Interface mutations in an antibody Fv designed against a Bradyrhizobium NepR domain protein

The surface covered by the binder consisted of two helices and their connecting loop in the anti-sigma factor NepR domain-containing protein from Bradyrhizobium. The first helix presented several polar side chains, while the loop and the second helix formed a largely hydrophobic patch.

Target sequence: MNQDDDHELEEMFVGEMTEGYLDGRKEDSPEPSANRSQSYCHGFANGRDDLAKSPRLPAFMLRILAELAIKEDVRKLRAGRLH

Starting Fv sequence: VH: QVQLVQSGAEVKKPGASVKVSCKASGYTSIDDLINWVRQATGQGLEWMGWMWPSLGETGYAQKFQGRVTMTRNTSISTAYMELSSLRSEDTAVYYCARFDLEKIMYGVDYSDVWGQGTTVTVSS VL: QSVLTQPPSVSAAPGQKVTISCSGSSSNIGSYGVYWYQQLPGTAPKLLIYSNNKRPSGIPDRFSGSKSGTSATLGITGLQTGDEADYYCGTFEDGDTFIVVFGGGTKLTVL

Here is the predicted structure of the unmutated complex.
């Protein structure tokens, strides 16, 4: 029932991560609200790192965290849908 | 709050092995990165390696390649560091430290949690 | 012998200001954020500064950090006798995998 659903949901959260990144690149952006996804927040933090030229972790670890943030957001969204 | 509780002090002979445990309370579904750092008396901090428990991945400092193994038992929220072929130079306090990957993921209020340390004495 | 170079000791009187330097290279401090740890006698290290100049919750603002090129600086103002400790800088190193490097440590004496 849900084989292609995960791919579509993952792409949605990739989009949120990209939105977060672009916002984090802007000095004026407010810090993410508590209601933003983990994917958005990770992207925002990466944007802040790039603005400051000071990555939080080596790139391969940040990429793994991006994948985990997306998977966790999908898992949470599916858990909410089962209610 | 997360706490890390390490196993007790060990006295070993040269050539033996030691296995130090690091038990977390408050373990979450978000990945943690466990680092192992040692410190000989009156010396600085020496990074040994990291363990990513949910992935089962490890990375070891070159100095310890072939002698160190980092493992976990996720059902009891415990990480392990085993150092083999012990020498007197391995006498140190061994720390585990948890990098909170969720806070790193958010990029705010990063903190780490350190175990209390485990004294390992290697003497003949 | 440590990858990052720190002065072995610094000292100042209570109420004074001190700085602790940390020198590295383009492959470490020049590429990654710098972390500072305080180690009180007989205790595990405690994070004071992350990402060059950010403080975790609970760390007073008299602790500050900065980075310029391949060097980093920890600043401590309003020195207290409780600040007497060893201080370590740390960061990451370019490589095929995740690598952590530390400075040799600086002993702060408050006289």
């Amino acid at each position: 029932m849900n084989q292609d659903d995960d791919h579509e949901l993952e792409e949605m959260f990739v989009g949120e991560m990209t939105e977060g990144y672009l916002d984090g690149r802007k000095e004026d952006s407010p810090e993410p609200s508590a209601n933003r996804s983990q994917s958005y927040c990770h992207g925002f933090a990466n944007g802040r790192d790039d603005l400051a030229k000071s990555p939080r972790l080596p790139a391969f670890m940040l990429r793994i965290l991006a994948e985990l943030a997306i998977k966790e957001d999908v898992r949470k969204l599916r858990a909410g849908r089962l209610h | 709050q997360v706490q890390l509780v390490q196993s007790g002090a060990e006295v070993k002979k040269p050539g033996a092995s030691v296995k130090v445990s690091c038990k977390a309370s408050g373990y979450t579904s978000i990945d943690d990165l466990i680092n192992w750092v040692r410190q000989a008396t009156g010396q600085g901090l020496e990074w040994m390696g990291w363990m990513w428990p949910s992935l089962g991945e490890t990375g070891y400092a070159q100095k310890f390649q072939g002698r160190v193994t980092m493992t976990r038992n996720t059902s009891i929220s415990t990480a392990y560091m085993e150092l083999s072929s012990l020498r007197s130079e391995d006498t140190a306090v061994y720390y585990c430290a948890r990098f909170d990957l969720e806070k790193i993921m958010y990029g705010v209020d990063y903190s780490d949690v350190w175990g209390q340390g485990t004294t390992v004495t290697v003497s003949s | 012998q440590s990858v990052l170079t720190q002065p072995p000791s610094v000292s100042a009187a209570p109420g004074q200001k001190v700085t602790i330097s940390c020198s590295g290279s383009s492959s470490n401090i020049g590429s990654y954020g710098v972390y500072w740890y305080q180690q009180l006698p007989g205790t595990a290290p405690k994070l004071l500064i992350y990402s060059n100049n950010k403080r975790p919750s609970g760390i007073p603002d008299r602790f500050s950090g900065s980075k310029s090129g391949t060097s980093a600086t920890l600043g401590i103002t309003g020195l207290q006798t409780g600040d007497e400790a060893d201080y370590y800088c740390g960061t990451f190193e370019d490589g095929d995998t995740f690598i952590v490097v530390f400075g040799g440590g600086t002993k702060l004496t408050v006289l």

Binder residues are labelled HC for the heavy chain or LC for the light chain, and unlabelled residues belong to the target. Numbering is sequential along each chain. All structures and changes in binding were computed, and none was measured. Each mutant was made from and compared with the reference, the best design so far, and its mutations were carried forward only if it ranked higher.

HC Y106F removed the hydroxyl from a CDR-H3 tyrosine that lay against target Q38 and C41. This variant was predicted to be no different from the reference in binding. The phenylalanine kept both contacts, and HC M105 additionally reached L65. The ring therefore seemed to matter more than its hydroxyl in this background.

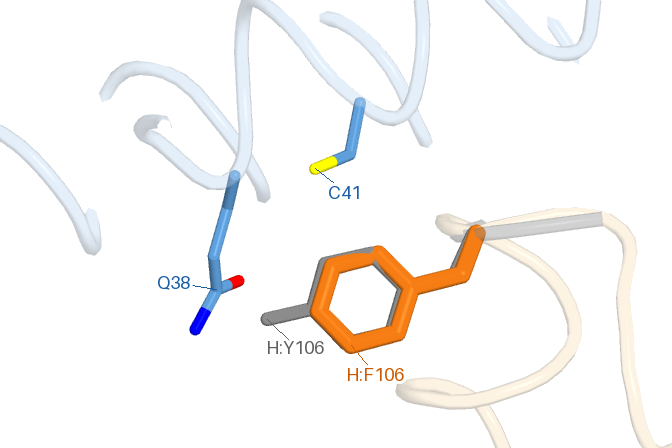
HC Y106F is shown beside target Q38 and C41, with the old side chain in gray, the new one in orange and target residues in blue. Dashes in these pictures mark polar contacts in a single prediction; the description keeps to bonds found in a majority of the models.

HC E57R in CDR-H2 was combined with LC S31I in CDR-L1. The glutamate had no steady target contact, and the serine only grazed P55. Introducing the pair raised the predicted affinity, and this mutant became the reference. The arginine also lacked a steady partner and the isoleucine still only grazed P55, although HC M105 gained contact with L65. These contacts did not clearly explain the gain, and neither mutation was tested alone.

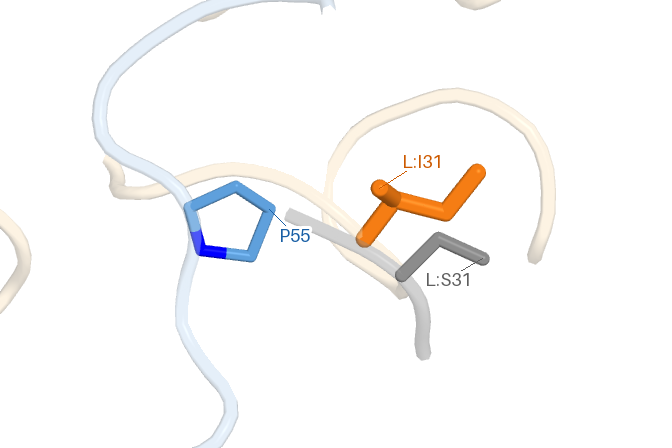
LC S31I is shown beside target P55.

HC E102D shortened a CDR-H3 glutamate that brushed Q38, while LC N52Y enlarged a CDR-L2 asparagine that brushed S54. In the model, this form gripped the target less tightly. The tyrosine packed against S54, but the aspartate made no consistent contact. Either the shorter reach of the acid or the bulk of the ring could have been responsible.

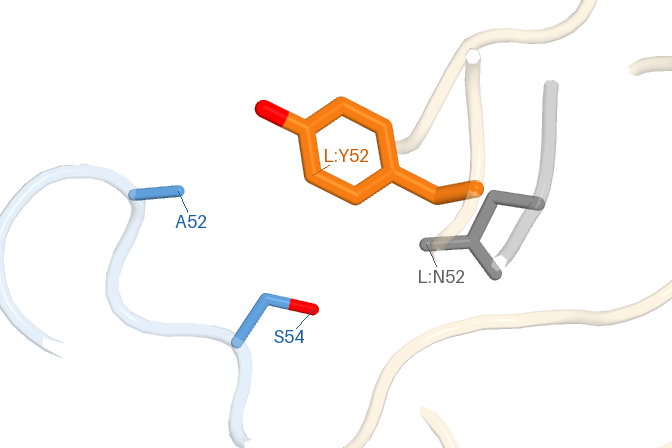
LC N52Y is shown with target A52 and S54.

HC G107L added a side chain to a CDR-H3 glycine in marginal contact with A45 and R56. On balance, the prediction looked like a wash. The leucine rested against A45, R48 and R56, so there appeared to be room for it. Its extra packing may have been offset by the cost of covering charged groups or losing glycine's backbone freedom.

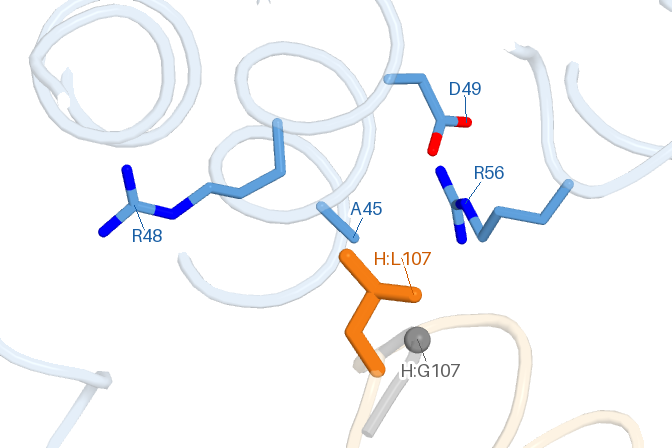
HC G107L is shown with target A45, R48, D49 and R56.

HC I30L moved the branch point of a CDR-H1 side chain that lay against E72. The variant was computed to bind about as well as the reference. Leucine kept the same contact, suggesting that this position did not distinguish between the two aliphatic shapes.

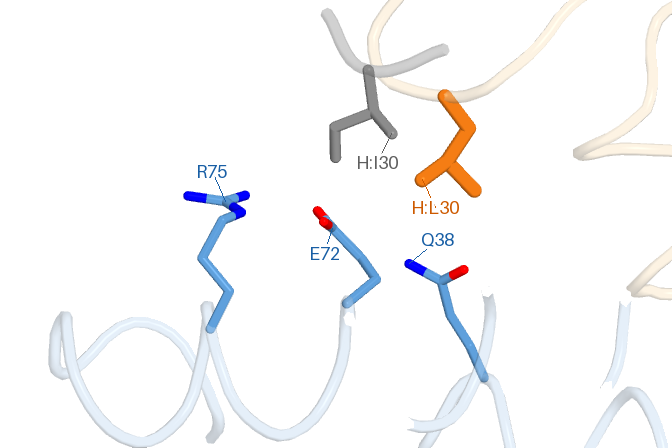
HC I30L is shown with target Q38, E72 and R75.

LC T97W put an indole in place of a CDR-L3 threonine that lightly touched F60. Introducing it lowered the predicted affinity. The mutant could not be placed reliably on the target, so its contacts were unknown. Tryptophan may have been too large for this part of the loop.

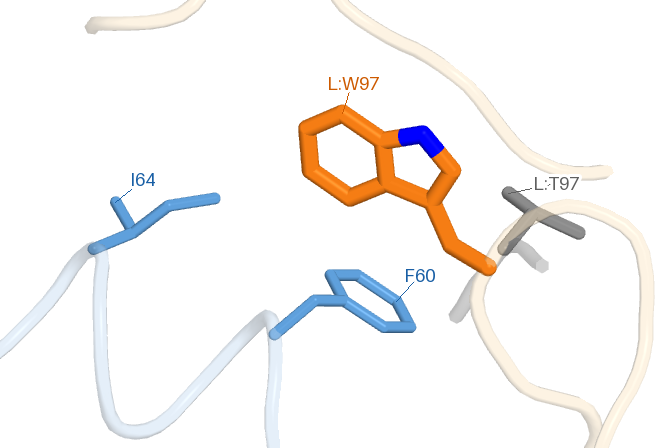
LC T97W is shown with target F60 and I64.

LC N52Q lengthened the asparagine that brushed S54 by one methylene. This form was expected to grip the target about as tightly as the reference. The glutamine formed a hydrogen bond to S54, while HC M105 lost contact with L65. A hydrogen bond at the rim often just replaces one to water, which could explain the lack of benefit.

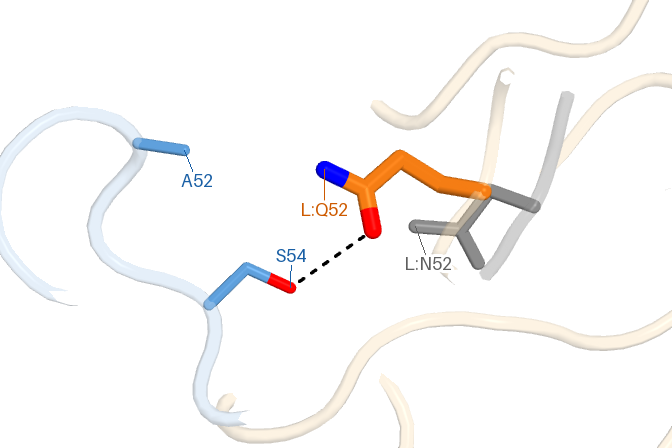
LC N52Q is shown with target A52 and S54.

LC D96N neutralized a CDR-L3 aspartate that made glancing contact with F60. As modelled, the mutant looked like neither a gain nor a loss. The asparagine remained just within reach of F60, and HC M105 exchanged its contact with A69 for one with L62. The negative charge probably contributed little here.

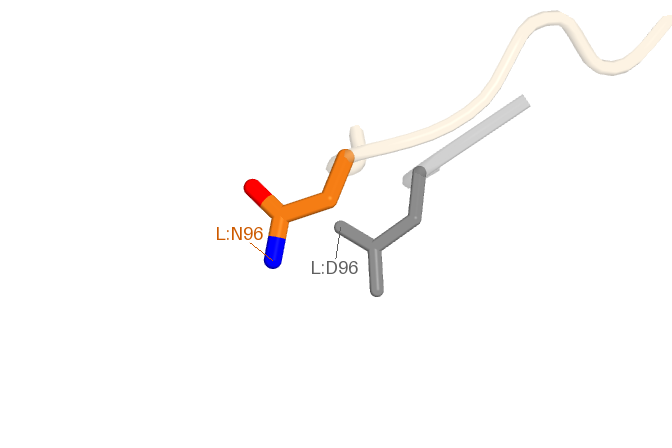
LC D96N is shown with no target residue close enough to be drawn.

HC I30Y placed an aromatic ring where isoleucine had lain against E72. The variant was predicted to bind much like the reference. The tyrosine made no lasting target contact. Together with the leucine result, this suggested that packing against E72 added little.

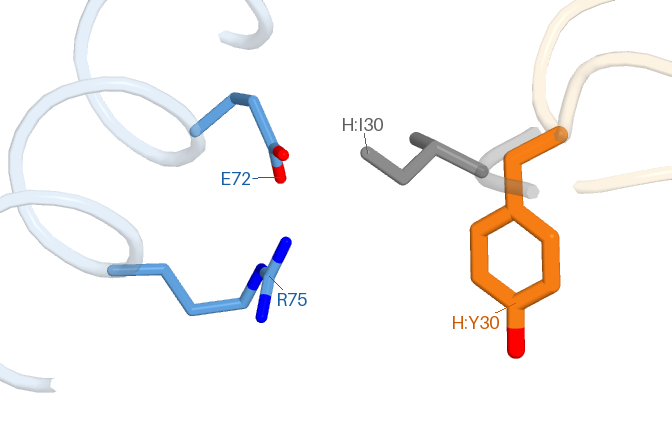
HC I30Y is shown with target E72 and R75.

LC Y32W enlarged a CDR-L1 aromatic residue that covered P55, L57 and P58 in the target loop. Introducing the mutation lowered the computed affinity. No dependable model of the complex emerged to show why. Aromatic rings pack well against prolines, but the larger indole may have fitted poorly among the surrounding binder side chains.

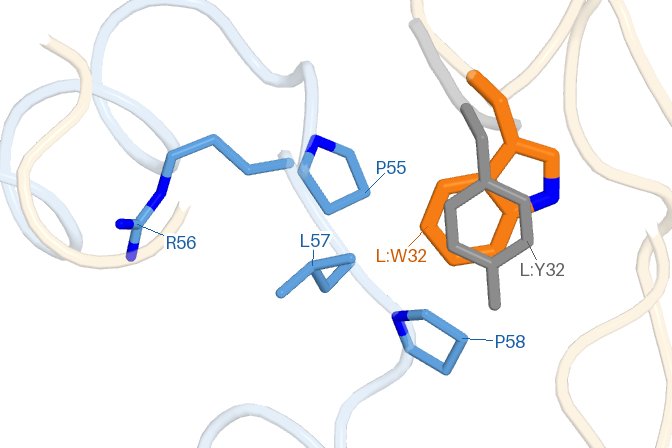
LC Y32W is shown with target P55, R56, L57 and P58.

HC L101E was paired with LC F98Y. The CDR-H3 leucine had contacted L65, and the CDR-L3 phenylalanine had contacted P58, F60 and M61. In the prediction, this mutant looked like a step backward, and its position on the target was uncertain. Both mutations brought polar groups to a hydrophobic surface. Burying a carboxylate would plausibly cost more than burying a hydroxyl, but the two effects were not separated.

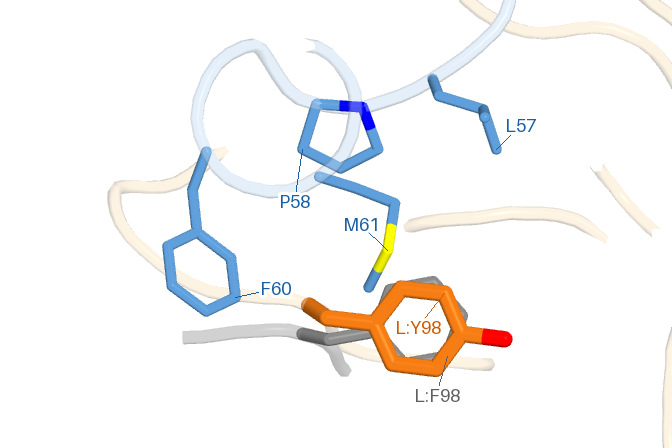
LC F98Y is shown with target L57, P58, F60 and M61.

LC Y32W was next combined with LC F98L. The original rings shared P58, with the tyrosine also covering P55 and L57, and the phenylalanine F60 and M61. This form was predicted to grip the target about as tightly as the reference. The tryptophan kept the tyrosine's contacts, while the leucine retained P58 and M61 but lost F60. Elsewhere, HC W50 gained M61 and HC W52 lost L68. Since LC Y32W alone had ranked worse, the smaller leucine may have made room for the indole.

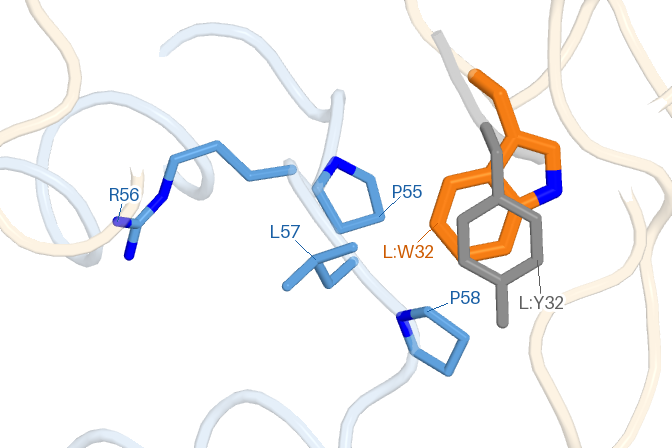
LC Y32W in the double mutant is shown with target P55, R56, L57 and P58.

HC W52L reduced a CDR-H2 tryptophan that spanned M61, I64, L65 and L68 on the second helix. The variant was predicted to be a stronger binder than the reference and replaced it. The leucine touched only L68, but HC W50 now reached M61 and HC L55 reached L68. The backbone hydrogen bond from HC M105 to R56 was lost. Despite its broad contact, the tryptophan may have kept neighboring side chains from settling against the helix.

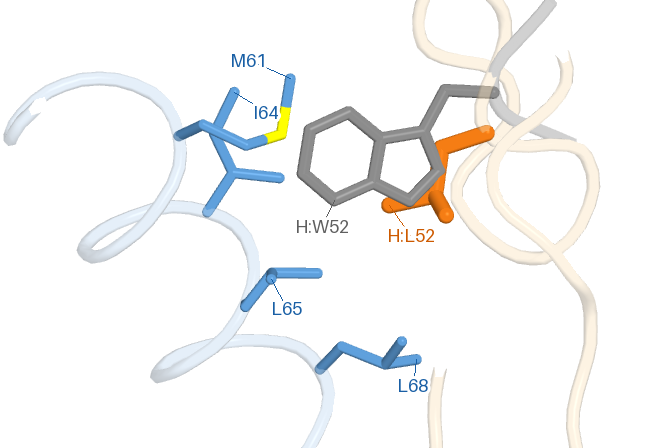
HC W52L is shown with target M61, I64, L65 and L68.

HC D31Y replaced a CDR-H1 aspartate that had no stable contact with the target. Introducing it greatly raised the predicted affinity, and the mutant became the reference. The tyrosine packed against L65 and L68, while HC F99 gained L57 and HC L101 gained L57 and M61. HC L52 lost L68, and backbone hydrogen bonds from HC I104 to R56 and from HC M105 to H42 disappeared. An aromatic ring probably suited the target's leucines far better than a carboxylate, and the wider hydrophobic packing apparently outweighed the losses.

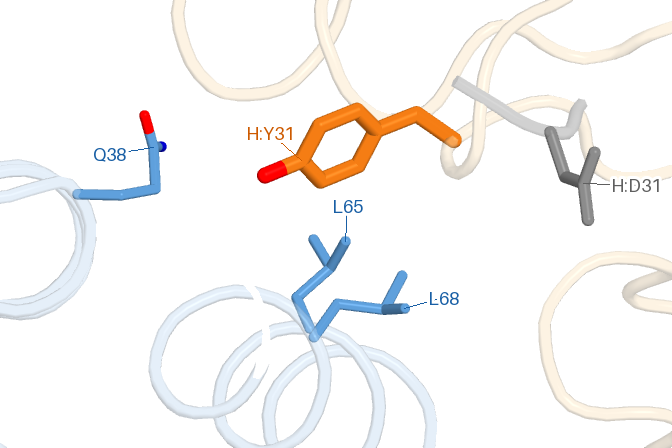
HC D31Y is shown with target Q38, L65 and L68, with the old binder laid onto the new pose.

LC V100L lengthened a CDR-L3 valine that did not consistently touch the target. The modelled form gripped the target about as tightly as the reference. Leucine likewise found no target partner, and HC F99 lost its contact with L57. The position probably lay too far from the target for a conservative change to matter.

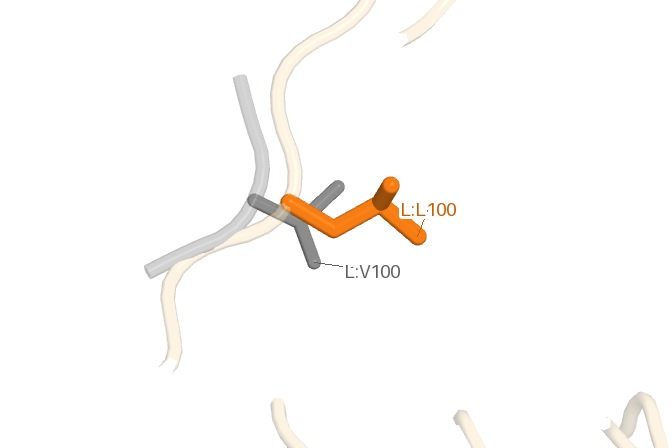
LC V100L is shown with no target residue near enough to be drawn.

HC L55D put a charge in place of a CDR-H2 leucine that rested against L68 and K71. Overall, the computed result looked like a wash. The aspartate held neither contact, while HC R57 came to lie against I64. That new packing may have compensated, or the position may have been exposed enough for the acid to stay solvated.

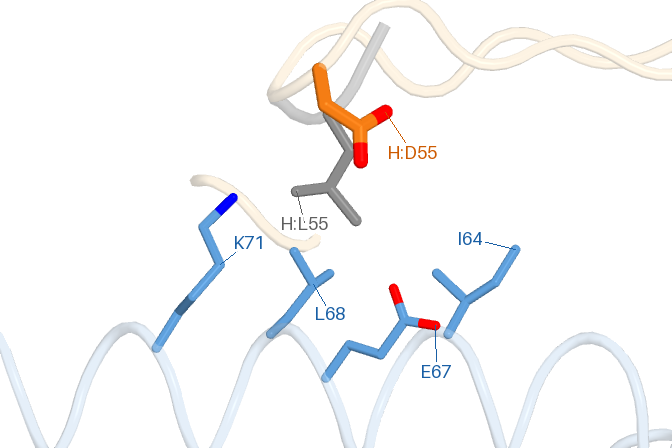
HC L55D is shown with target I64, E67, L68 and K71.

HC M105Y replaced a CDR-H3 methionine that sat among A45, N46, L57, L62 and L65 and, in this reference, again made a backbone hydrogen bond to R56. The variant was predicted to be a weaker binder than the reference. The tyrosine kept those contacts, added packing against H42 and R56, and formed hydrogen bonds to the backbone of H42 and N46. HC L52 regained L68, while HC F99 lost L57. The contacts alone did not explain the decline, although a rigid, polar ring may have strained a pocket that accommodated flexible methionine.

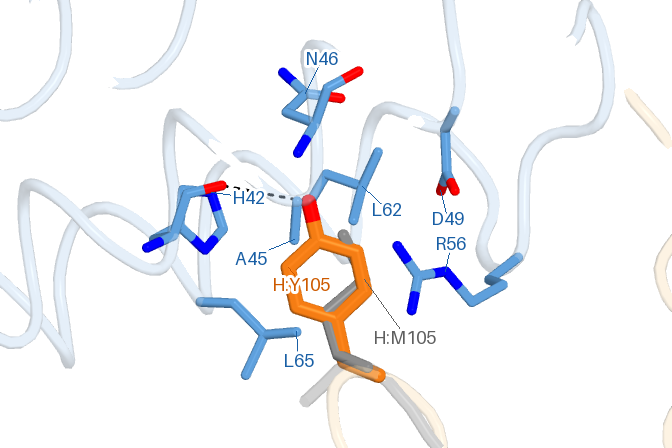
HC M105Y is shown with target H42, A45, N46, D49, R56, L62 and L65.

The best design overall carried HC D31Y, HC W52L, HC E57R and LC S31I. It was predicted to bind far better than the starting Fv, and its interface was modelled with confidence.

Final Fv sequence: VH: QVQLVQSGAEVKKPGASVKVSCKASGYTSIYDLINWVRQATGQGLEWMGWMLPSLGRTGYAQKFQGRVTMTRNTSISTAYMELSSLRSEDTAVYYCARFDLEKIMYGVDYSDVWGQGTTVTVSS VL: QSVLTQPPSVSAAPGQKVTISCSGSSSNIGIYGVYWYQQLPGTAPKLLIYSNNKRPSGIPDRFSGSKSGTSATLGITGLQTGDEADYYCGTFEDGDTFIVVFGGGTKLTVL

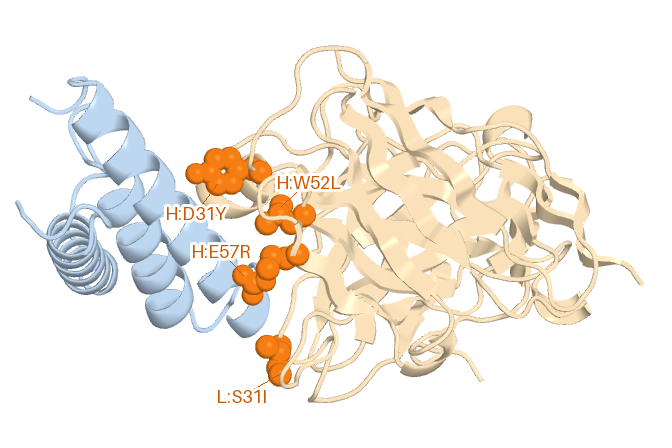
The whole final complex is shown with the target in pale blue, the binder in pale orange and the side chains that differ from the start as orange spheres.

Taken together, the predictions favored well-fitted hydrophobic coverage of the target loop and second helix. The clearest preferences were for tyrosine over aspartate at HC 31, against L65 and L68, and for leucine over tryptophan at HC 52. In the final model, HC L33, HC W50 and HC L101 surrounded M61, while HC F99 and HC I104 met L57. The rings of LC Y32, LC F92 and LC F98 gathered around P58. Methionine was preferred to tyrosine between the helices at HC 105. Polar contacts included a hydrogen bond from HC Y106 to H42 and a salt bridge from HC R57 to E67, although neither was shown to help on its own.

The predictions argued against tryptophan at LC 97, and at LC 32 unless leucine accompanied it at LC 98. They also disfavored adding polarity at HC 101 and LC 98 together, and pairing HC E102D with LC N52Y. Extra contacts at the rim brought no computed benefit by themselves. What the models favored was a mainly nonpolar core whose side chains were sized to fit both the target and one another.